A lone tyrosine, set among arginines and lysines, marked the binding site on the target, a bacterial XRE family transcriptional regulator. The binder was an antibody Fv. All structures and outcomes here came from computation, not experiment.

Target sequence: MHLQSGETLRALMKQRGFSMARMGRYAGVSQSFIHRLCTGEKRSCKPRTAEHIAEALDVPVSLLFVLKESPTRGRNVHGSSTRKGSAA

Starting design: VH: QVQLQESGPGLVKPSETLSLTCTVSGGSISKYNWNWIRQPPGKGLEWIGYIFPSEDLDYNPSLKSRVSISTDTSKNQFSLKLSSVTAADTAVYYCVRASELEVGDDDDDSVDALDIWGQGTMVTVSS VL: DIQLTQSPSFLSASVGDRVTITCRASQGVKNLLAWYQQKPGKAPNLLIYAASNLHSGVPSRFSGSGSGTEFTLTISSLQPEDFATYYCQQDKFNPITFGQGTKLEIK

Computed backbone of the complex, before any changes:
Amino acid sequence: MHLQSGETLRALMKQRGFSMARMGRYAGVSQSFIHRLCTGEKRSCKPRTAEHIAEALDVPVSLLFVLKESPTRGRNVHGSSTRKGSAA
Amino acid sequence: QVQLQESGPGLVKPSETLSLTCTVSGGSISKYNWNWIRQPPGKGLEWIGYIFPSEDLDYNPSLKSRVSISTDTSKNQFSLKLSSVTAADTAVYYCVRASELEVGDDDDDSVDALDIWGQGTMVTVSS
Amino acid sequence: DIQLTQSPSFLSASVGDRVTITCRASQGVKNLLAWYQQKPGKAPNLLIYAASNLHSGVPSRFSGSGSGTEFTLTISSLQPEDFATYYCQQDKFNPITFGQGTKLEIK
Repeated sequence: MHLQSGETLRALMKQRGFSMARMGRYAGVSQSFIHRLCTGEKRSCKPRTAEHIAEALDVPVSLLFVLKESPTRGRNVHGSSTRKGSAA
Repeated sequence: QVQLQESGPGLVKPSETLSLTCTVSGGSISKYNWNWIRQPPGKGLEWIGYIFPSEDLDYNPSLKSRVSISTDTSKNQFSLKLSSVTAADTAVYYCVRASELEVGDDDDDSVDALDIWGQGTMVTVSS
Repeated sequence: DIQLTQSPSFLSASVGDRVTITCRASQGVKNLLAWYQQKPGKAPNLLIYAASNLHSGVPSRFSGSGSGTEFTLTISSLQPEDFATYYCQQDKFNPITFGQGTKLEIK
């Protein structure tokens, strides 16, 4: 799954009182991985990781993440959906 | 290659503030999880808290009201302040880097591990 | 806080012995458990991370296993330099916590 905005993720974490270390422990990933998501250095994660992050923040997964299989999801610029792969 | 060295007073009076600095050499403190951990003589290890240079931090709830961890990136240092100390705060204090280590092939499989430790510094709280 | 209980607290063994130390968590910590070796007057050294992964430079005679609440550290053939105190540590729950330690002594 692809993270839409690392800044939004960090802002929600601050609002909910989640440190990057607490979020990493909740989601089962390193604090450094959460940091890379927050800075935009990493923009993808496993669906299970995305679900745990959204659960911790009490928001729908779709608020923070989109499916990786469609890099340009929706109808904004391309008008085509091309599968590149399923790895993330 | 990365080395951590604790420094500060070895003796602190009760009710005063314990203040320690960790100097990092052989690497930058940016983008790492920096911890303080203590060990009372002959006893086990207690995590105090951590700082990440982007102002992300967390403390052990048992110490939270008395603890402050900070960084000085220009000096490649991070510091601990522990206020209102008692004899129960007598311990060896370690500064520790948490490194991201791989478990599997994916980034989501990595974990943090406390893999780089300073030598430790003994702090005694006594009148 | 998550309590980690190590068994045994003391262990006496001979060079060449197979040694097993267990760590039990009061709640499931998935695979977020590490093992450390500490010699007197020295800082702990990381041996095993994520339950079963050998840290760089650690001899292959060390191995870890387990998940959830039950974990083991095994030394397959004890060497003279392995006499030390061993700690488990969980990183699933805040605060990070350590076991009480297992002191491994020469028989």

Numbering runs sequentially along each chain. Binder residues are labelled heavy or light, and unlabelled residues belong to the target.

Design 1, swapping heavy Phe52 to Leu, heavy Asp106 to Asn, heavy Asp108 to Asn and heavy Asp112 to Trp, was predicted to bind less avidly than the starting incumbent. No reliable pose emerged. Heavy Asp106 had formed a salt bridge with Lys46, and heavy Asp108 had hydrogen-bonded to Thr49 and the Lys46 backbone, so neutralizing them may have hurt. The other two positions had touched Gln31.

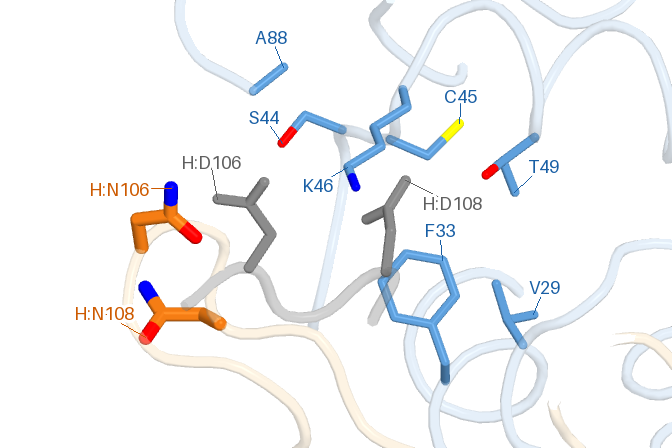
Heavy Asp108 and Asp106 to Asn, overlaid on the earlier pose near Phe33, Lys46 and Thr49, with old side chains gray, new ones orange and target residues blue. Here and below, any dashes link polar atoms that lie close in one sampled model; only those that persist from model to model count as bonds in the text.

Following swaps of heavy Asp56 to Tyr, heavy Asp109 to Gly and heavy Asp112 to Glu, design 2 showed impaired computed binding. Its pose was uncertain, but the first two swaps removed the charged partners of Arg10 and Lys46, a plausible cost.

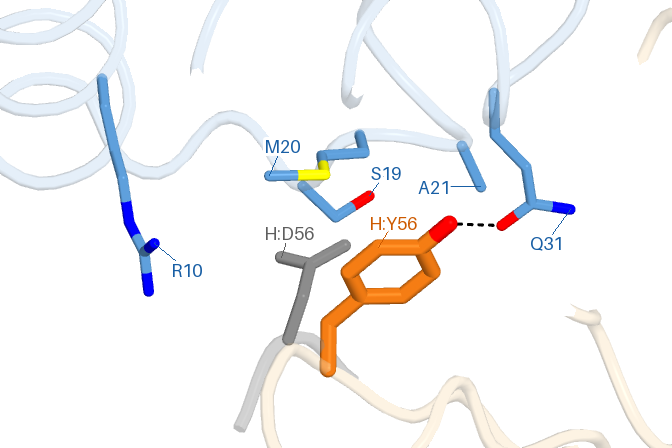
Heavy Asp56 to Tyr beside Arg10, Ser19 and Met20.

The takeaway for design 3, light Lys92 to Arg with light Asn94 to Asp: predicted binding improved, making it the incumbent. Light position 94 exchanged a hydrogen bond to Arg25 for a salt bridge and also lay against Arg22, while light Arg92 remained peripheral. An acid probably suited these arginines, though contacts also appeared elsewhere, including a hydrogen bond from light Lys30 to His52.

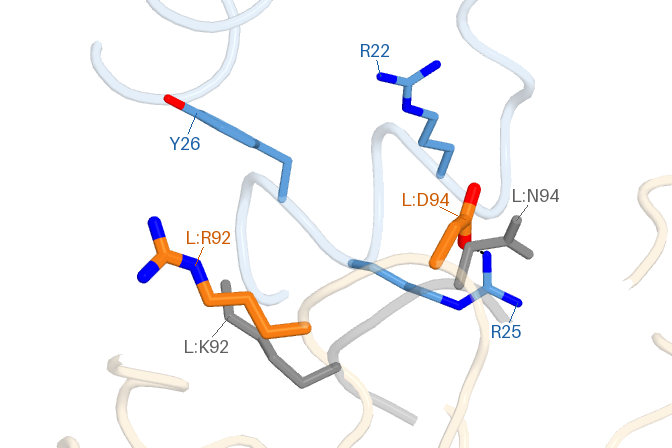
Light Asn94 to Asp and light Lys92 to Arg near Arg22, Arg25 and Tyr26.

Design 4, with heavy Asp109 to Gly, heavy Val111 to Phe and light Arg92 to Tyr, was expected to bind less avidly than the incumbent. It could not be placed confidently. Lys46 again lost an acidic partner, and phenylalanine may have crowded the Gly28 to Ser30 loop, which valine had only grazed.

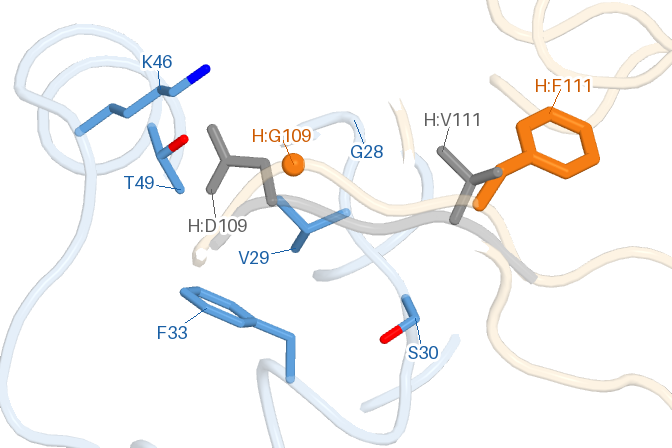
Heavy Asp109 to Gly and heavy Val111 to Phe, overlaid on the earlier pose near Gly28, Ser30 and Lys46.

After heavy Asn33 to His and heavy Tyr50 to Trp, design 5 showed sharply impaired modelled binding and no dependable pose. Heavy Tyr50 had rested on Ala21 and hydrogen-bonded to its backbone, with heavy Asn33 nearby. Larger side chains perhaps did not fit there.

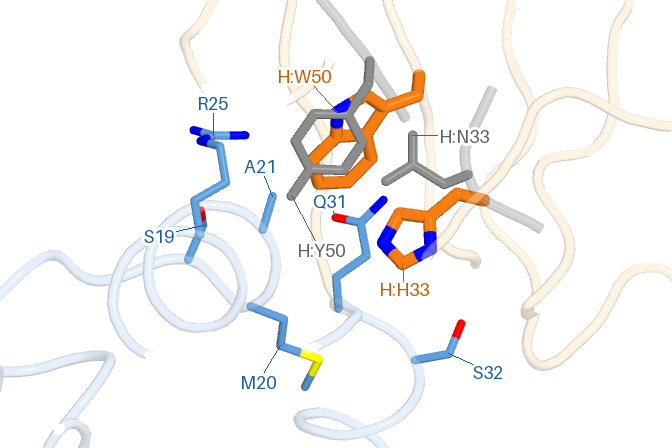
Heavy Tyr50 to Trp and heavy Asn33 to His near Ser19, Ala21 and Gln31.

For design 6, heavy Asp109 to Trp with light Leu32 to Tyr, the prediction was that binding deteriorated. The geometry stayed unresolved, but bulky aromatics had replaced both an acid paired with Lys46 and a leucine touching Gly28. Either could have been responsible.

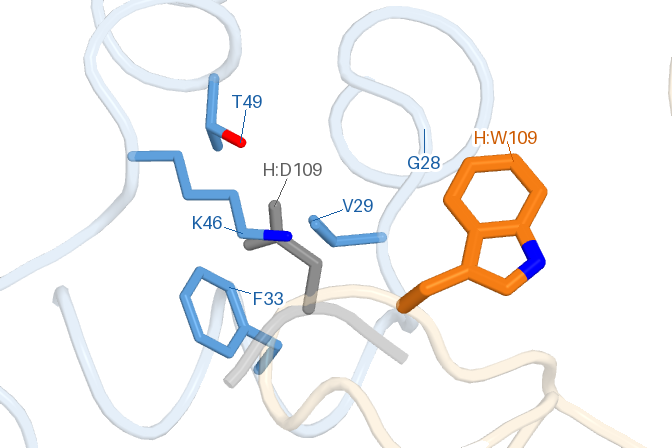
Heavy Asp109 to Trp near Phe33, Lys46 and Thr49.

Design 7, the light Lys30 to Trp mutant, was predicted to bind more avidly and became the incumbent. Lysine had hydrogen-bonded to His52, whereas tryptophan spread across Tyr26, Ala27, Gly28 and His52. The broad ring apparently outweighed the loss of that bond and of the contact between light Leu32 and Gly28.

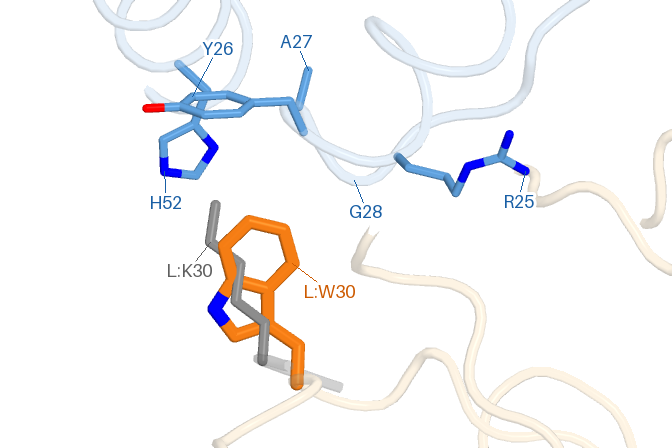
Light Lys30 to Trp beside Tyr26, Ala27, Gly28 and His52.

Following heavy Pro53 to Leu, heavy Glu55 to Asp and light Asp91 to Phe, design 8 showed improved computed binding, and all three swaps were kept. Heavy Leu53 reached His35, which proline had not, and light Asp94 added a salt bridge to Arg22. Such gains may have offset two losses: the backbone hydrogen bond from heavy Glu55 to Arg10 and the salt bridge from light Asp91 to Arg25.

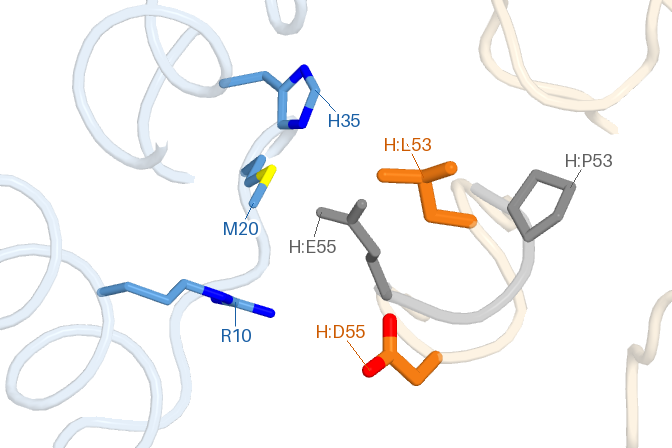
Heavy Glu55 to Asp and heavy Pro53 to Leu near Arg10, Met20 and His35.

The takeaway for design 9, with heavy Tyr50 to Thr, heavy Ser110 to Pro and light Asp94 to Phe: predicted binding deteriorated. Proline kept the backbone bond to Ser30 and added contact with Phe33. However, threonine lost the tyrosine's hold on Ser19, Ala21 and Gln31, and phenylalanine could not form salt bridges with Arg22 or Arg25. The pose shifted, and heavy Asp56 lost its pairing with Arg10.

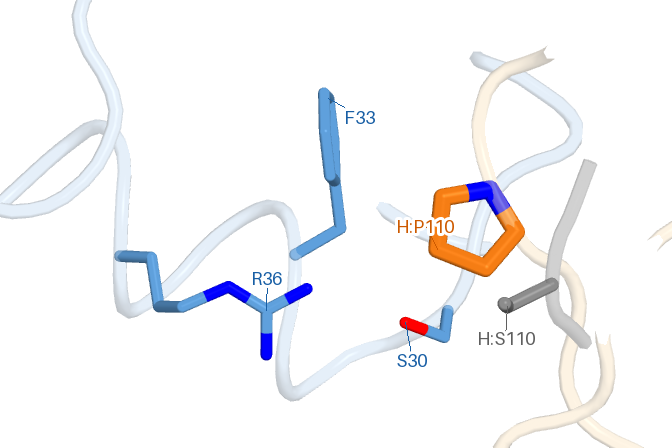
Heavy Ser110 to Pro near Ser30, Phe33 and Arg36.

Design 10, carrying light Trp30 to Arg, light Asn31 to Tyr and light Arg92 to Leu, was expected to bind less avidly than the incumbent. The new arginine hydrogen-bonded to His52 and the Tyr26 backbone, the leucine met Tyr26, and the tyrosine found no partner. These contacts seemingly could not replace the tryptophan ring over Gly28 and His52.

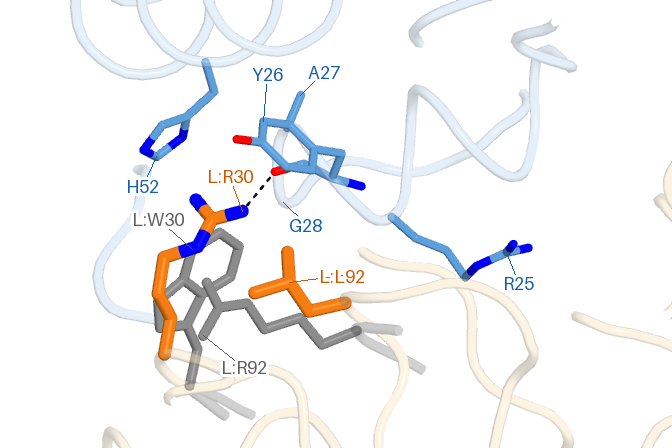
Light Trp30 to Arg and light Arg92 to Leu near Tyr26, Gly28 and His52.

With heavy Asp56 to Leu, heavy Leu57 to Ile, light Phe93 to Arg and light Ile96 to Leu, design 11 showed greatly impaired modelled binding. The likeliest cause lay at heavy position 56, where leucine could reproduce neither the salt bridge to Arg10 nor the hydrogen bond to the Met20 backbone. Contacts at the other three positions changed little.

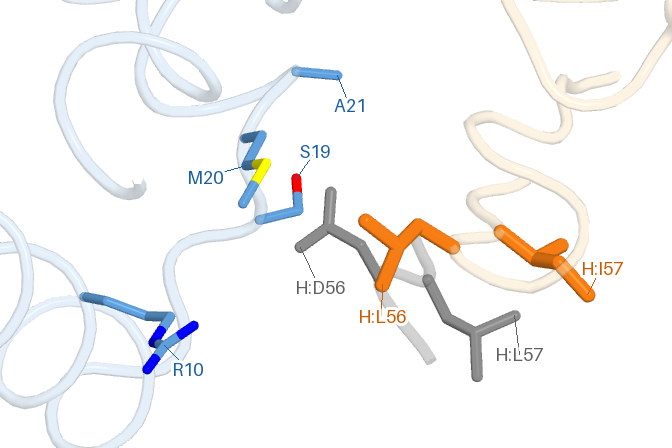
Heavy Asp56 to Leu and heavy Leu57 to Ile near Arg10, Ser19 and Met20.

For design 12, combining heavy Glu100 to Lys, heavy Ser110 to Tyr and light Leu32 to Phe, predicted binding deteriorated severely. Glutamate had bonded to Ser30 and paired with Arg36, while lysine put a positive charge beside that arginine. The reversal probably outweighed the phenylalanine's closer fit against Arg25 and Gly28. The tyrosine preserved the backbone bond to Ser30.

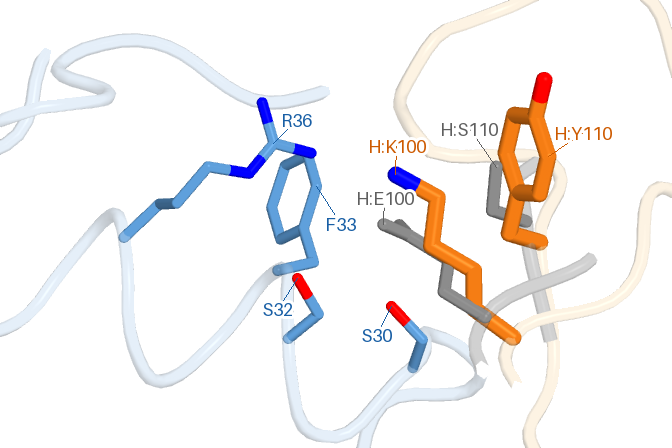
Heavy Glu100 to Lys and heavy Ser110 to Tyr near Ser30, Ser32 and Arg36.

Design 13, with heavy Ser99 to Gly, heavy Val103 to Thr, light Phe93 to Ser and light Ile96 to Leu, was predicted to bind more avidly and took over as incumbent. The swapped positions saw no change in contacts, so the benefit may have been indirect. Heavy Asp112 gained a salt bridge to Arg25, and new hydrogen bonds joined heavy Tyr50 to Ser19 and heavy Ser110 to Ser30, although heavy Leu53 left His35.

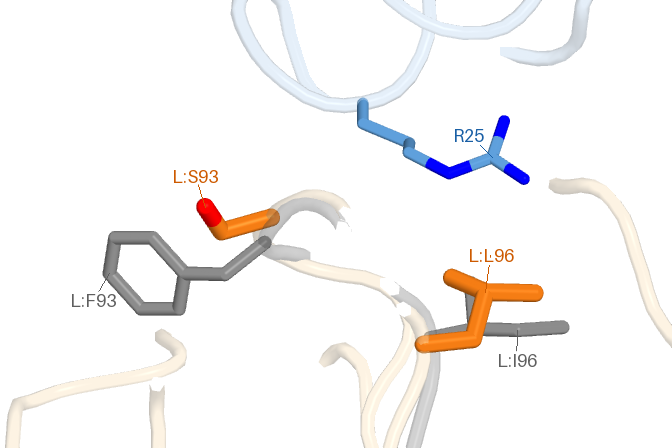
Light Ile96 to Leu and light Phe93 to Ser beside Arg25.

Following heavy Glu100 to Trp alone, design 14 showed impaired computed binding. Tryptophan still touched Ser32 but lost the Ser30 hydrogen bond and Arg36 salt bridge. This suggested that the acid mattered in itself, even without a repelling charge in its place.

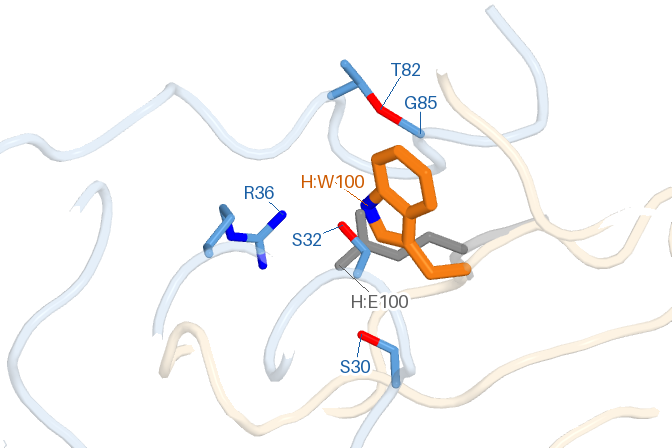
Heavy Glu100 to Trp near Ser30, Ser32 and Arg36, with the old binder laid onto the new pose.

The takeaway for design 15, heavy Asp109 to His with light Leu32 to Ile: predicted binding deteriorated steeply. Histidine touched Lys46 without the former salt bridge, isoleucine lost the leucine's faint contacts, and heavy Asp58 lost its bonds to Ser19 and Arg22. Every replacement of heavy Asp109 had fared poorly, consistent with a need for charge, though none was tested alone.

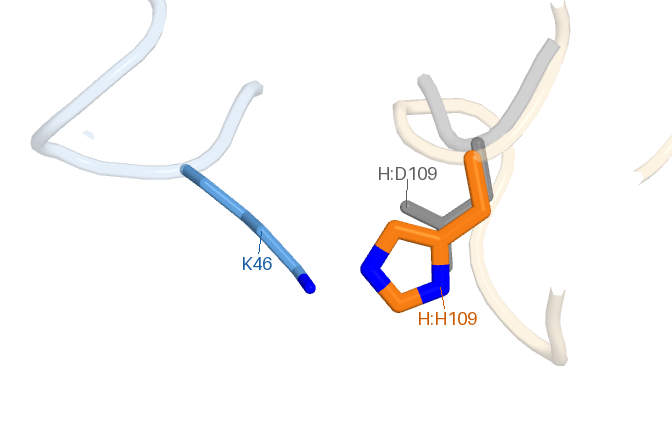
Heavy Asp109 to His beside Lys46.

Design 16, bearing heavy Lys31 to Ser, heavy Ser54 to Lys and heavy Glu102 to Arg, was expected to bind more avidly and became the incumbent. The contacts did not explain this. None of the old residues had steadily touched the target, and the only new feature was heavy Arg102 lying near the like-charged Arg36.

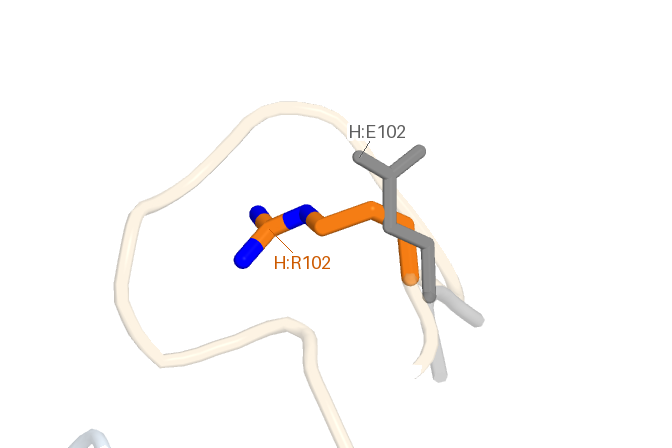
Heavy Glu102 to Arg, with no target residue close enough to be drawn.

After heavy Tyr50 to Ile, heavy Asp112 to Ile and light Phe91 to Leu, design 17 showed severely impaired modelled binding. The isoleucines still touched Ala21 and Ser30 but gave up bonds to Ser19, Arg25 and the Gln31 backbone, while leucine only brushed Arg25, where phenylalanine had rested. Nonpolar contact was apparently a poor substitute for those bonds.

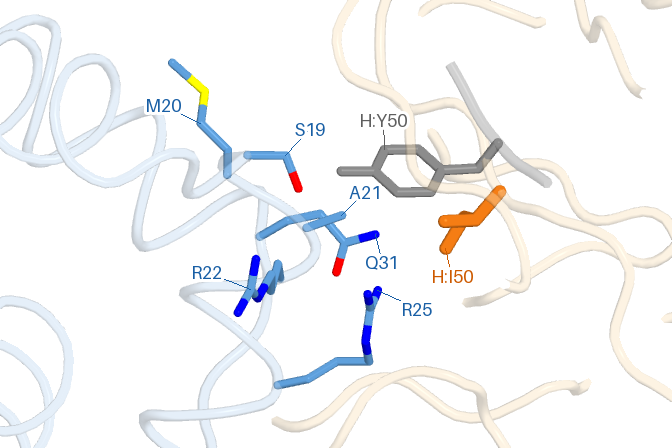
Heavy Tyr50 to Ile near Ser19, Ala21 and Gln31.

The best overall was design 16, which accumulated the swaps of designs 3, 7, 8, 13 and 16. It had a confidently modelled interface and was predicted to bind far better than the start.

Final design: VH: QVQLQESGPGLVKPSETLSLTCTVSGGSISSYNWNWIRQPPGKGLEWIGYIFLKDDLDYNPSLKSRVSISTDTSKNQFSLKLSSVTAADTAVYYCVRAGELRTGDDDDDSVDALDIWGQGTMVTVSS VL: DIQLTQSPSFLSASVGDRVTITCRASQGVWNLLAWYQQKPGKAPNLLIYAASNLHSGVPSRFSGSGSGTEFTLTISSLQPEDFATYYCQQFRSDPLTFGQGTKLEIK

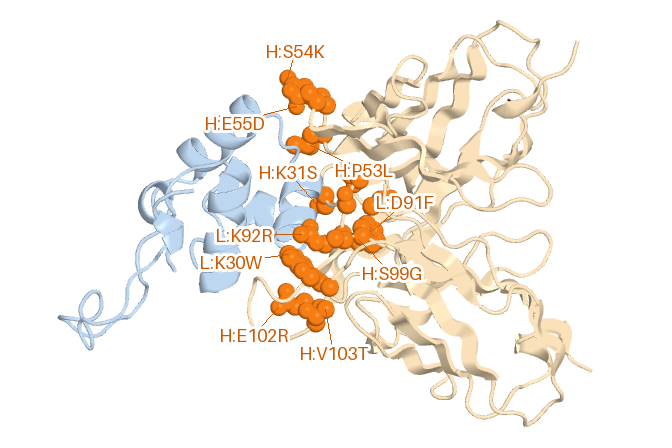
The final complex, with the target pale blue, the binder pale orange and side chains that differ from the start as orange spheres.

The predictions favored acids facing this target's basic residues: heavy Asp56 at Arg10, heavy Glu100 and heavy Asp107 at Arg36, heavy Asp106, heavy Asp108 and heavy Asp109 around Lys46, and heavy Asp112 and light Asp94 at Arg25. They also favored a broad aromatic at light position 30, over Gly28 and His52, and a tyrosine at heavy position 50, offering both a ring and a hydroxyl near Ser19 and Ala21. Only the preferences for light Trp30 and heavy Glu100 were isolated by single swaps. Not every acid was needed, since light Asp91 and heavy Glu102 disappeared in improved designs. The changes to avoid were removing or reversing the salt-bridging charges of the heavy chain and trading its hydrogen-bonding side chains for mere bulk.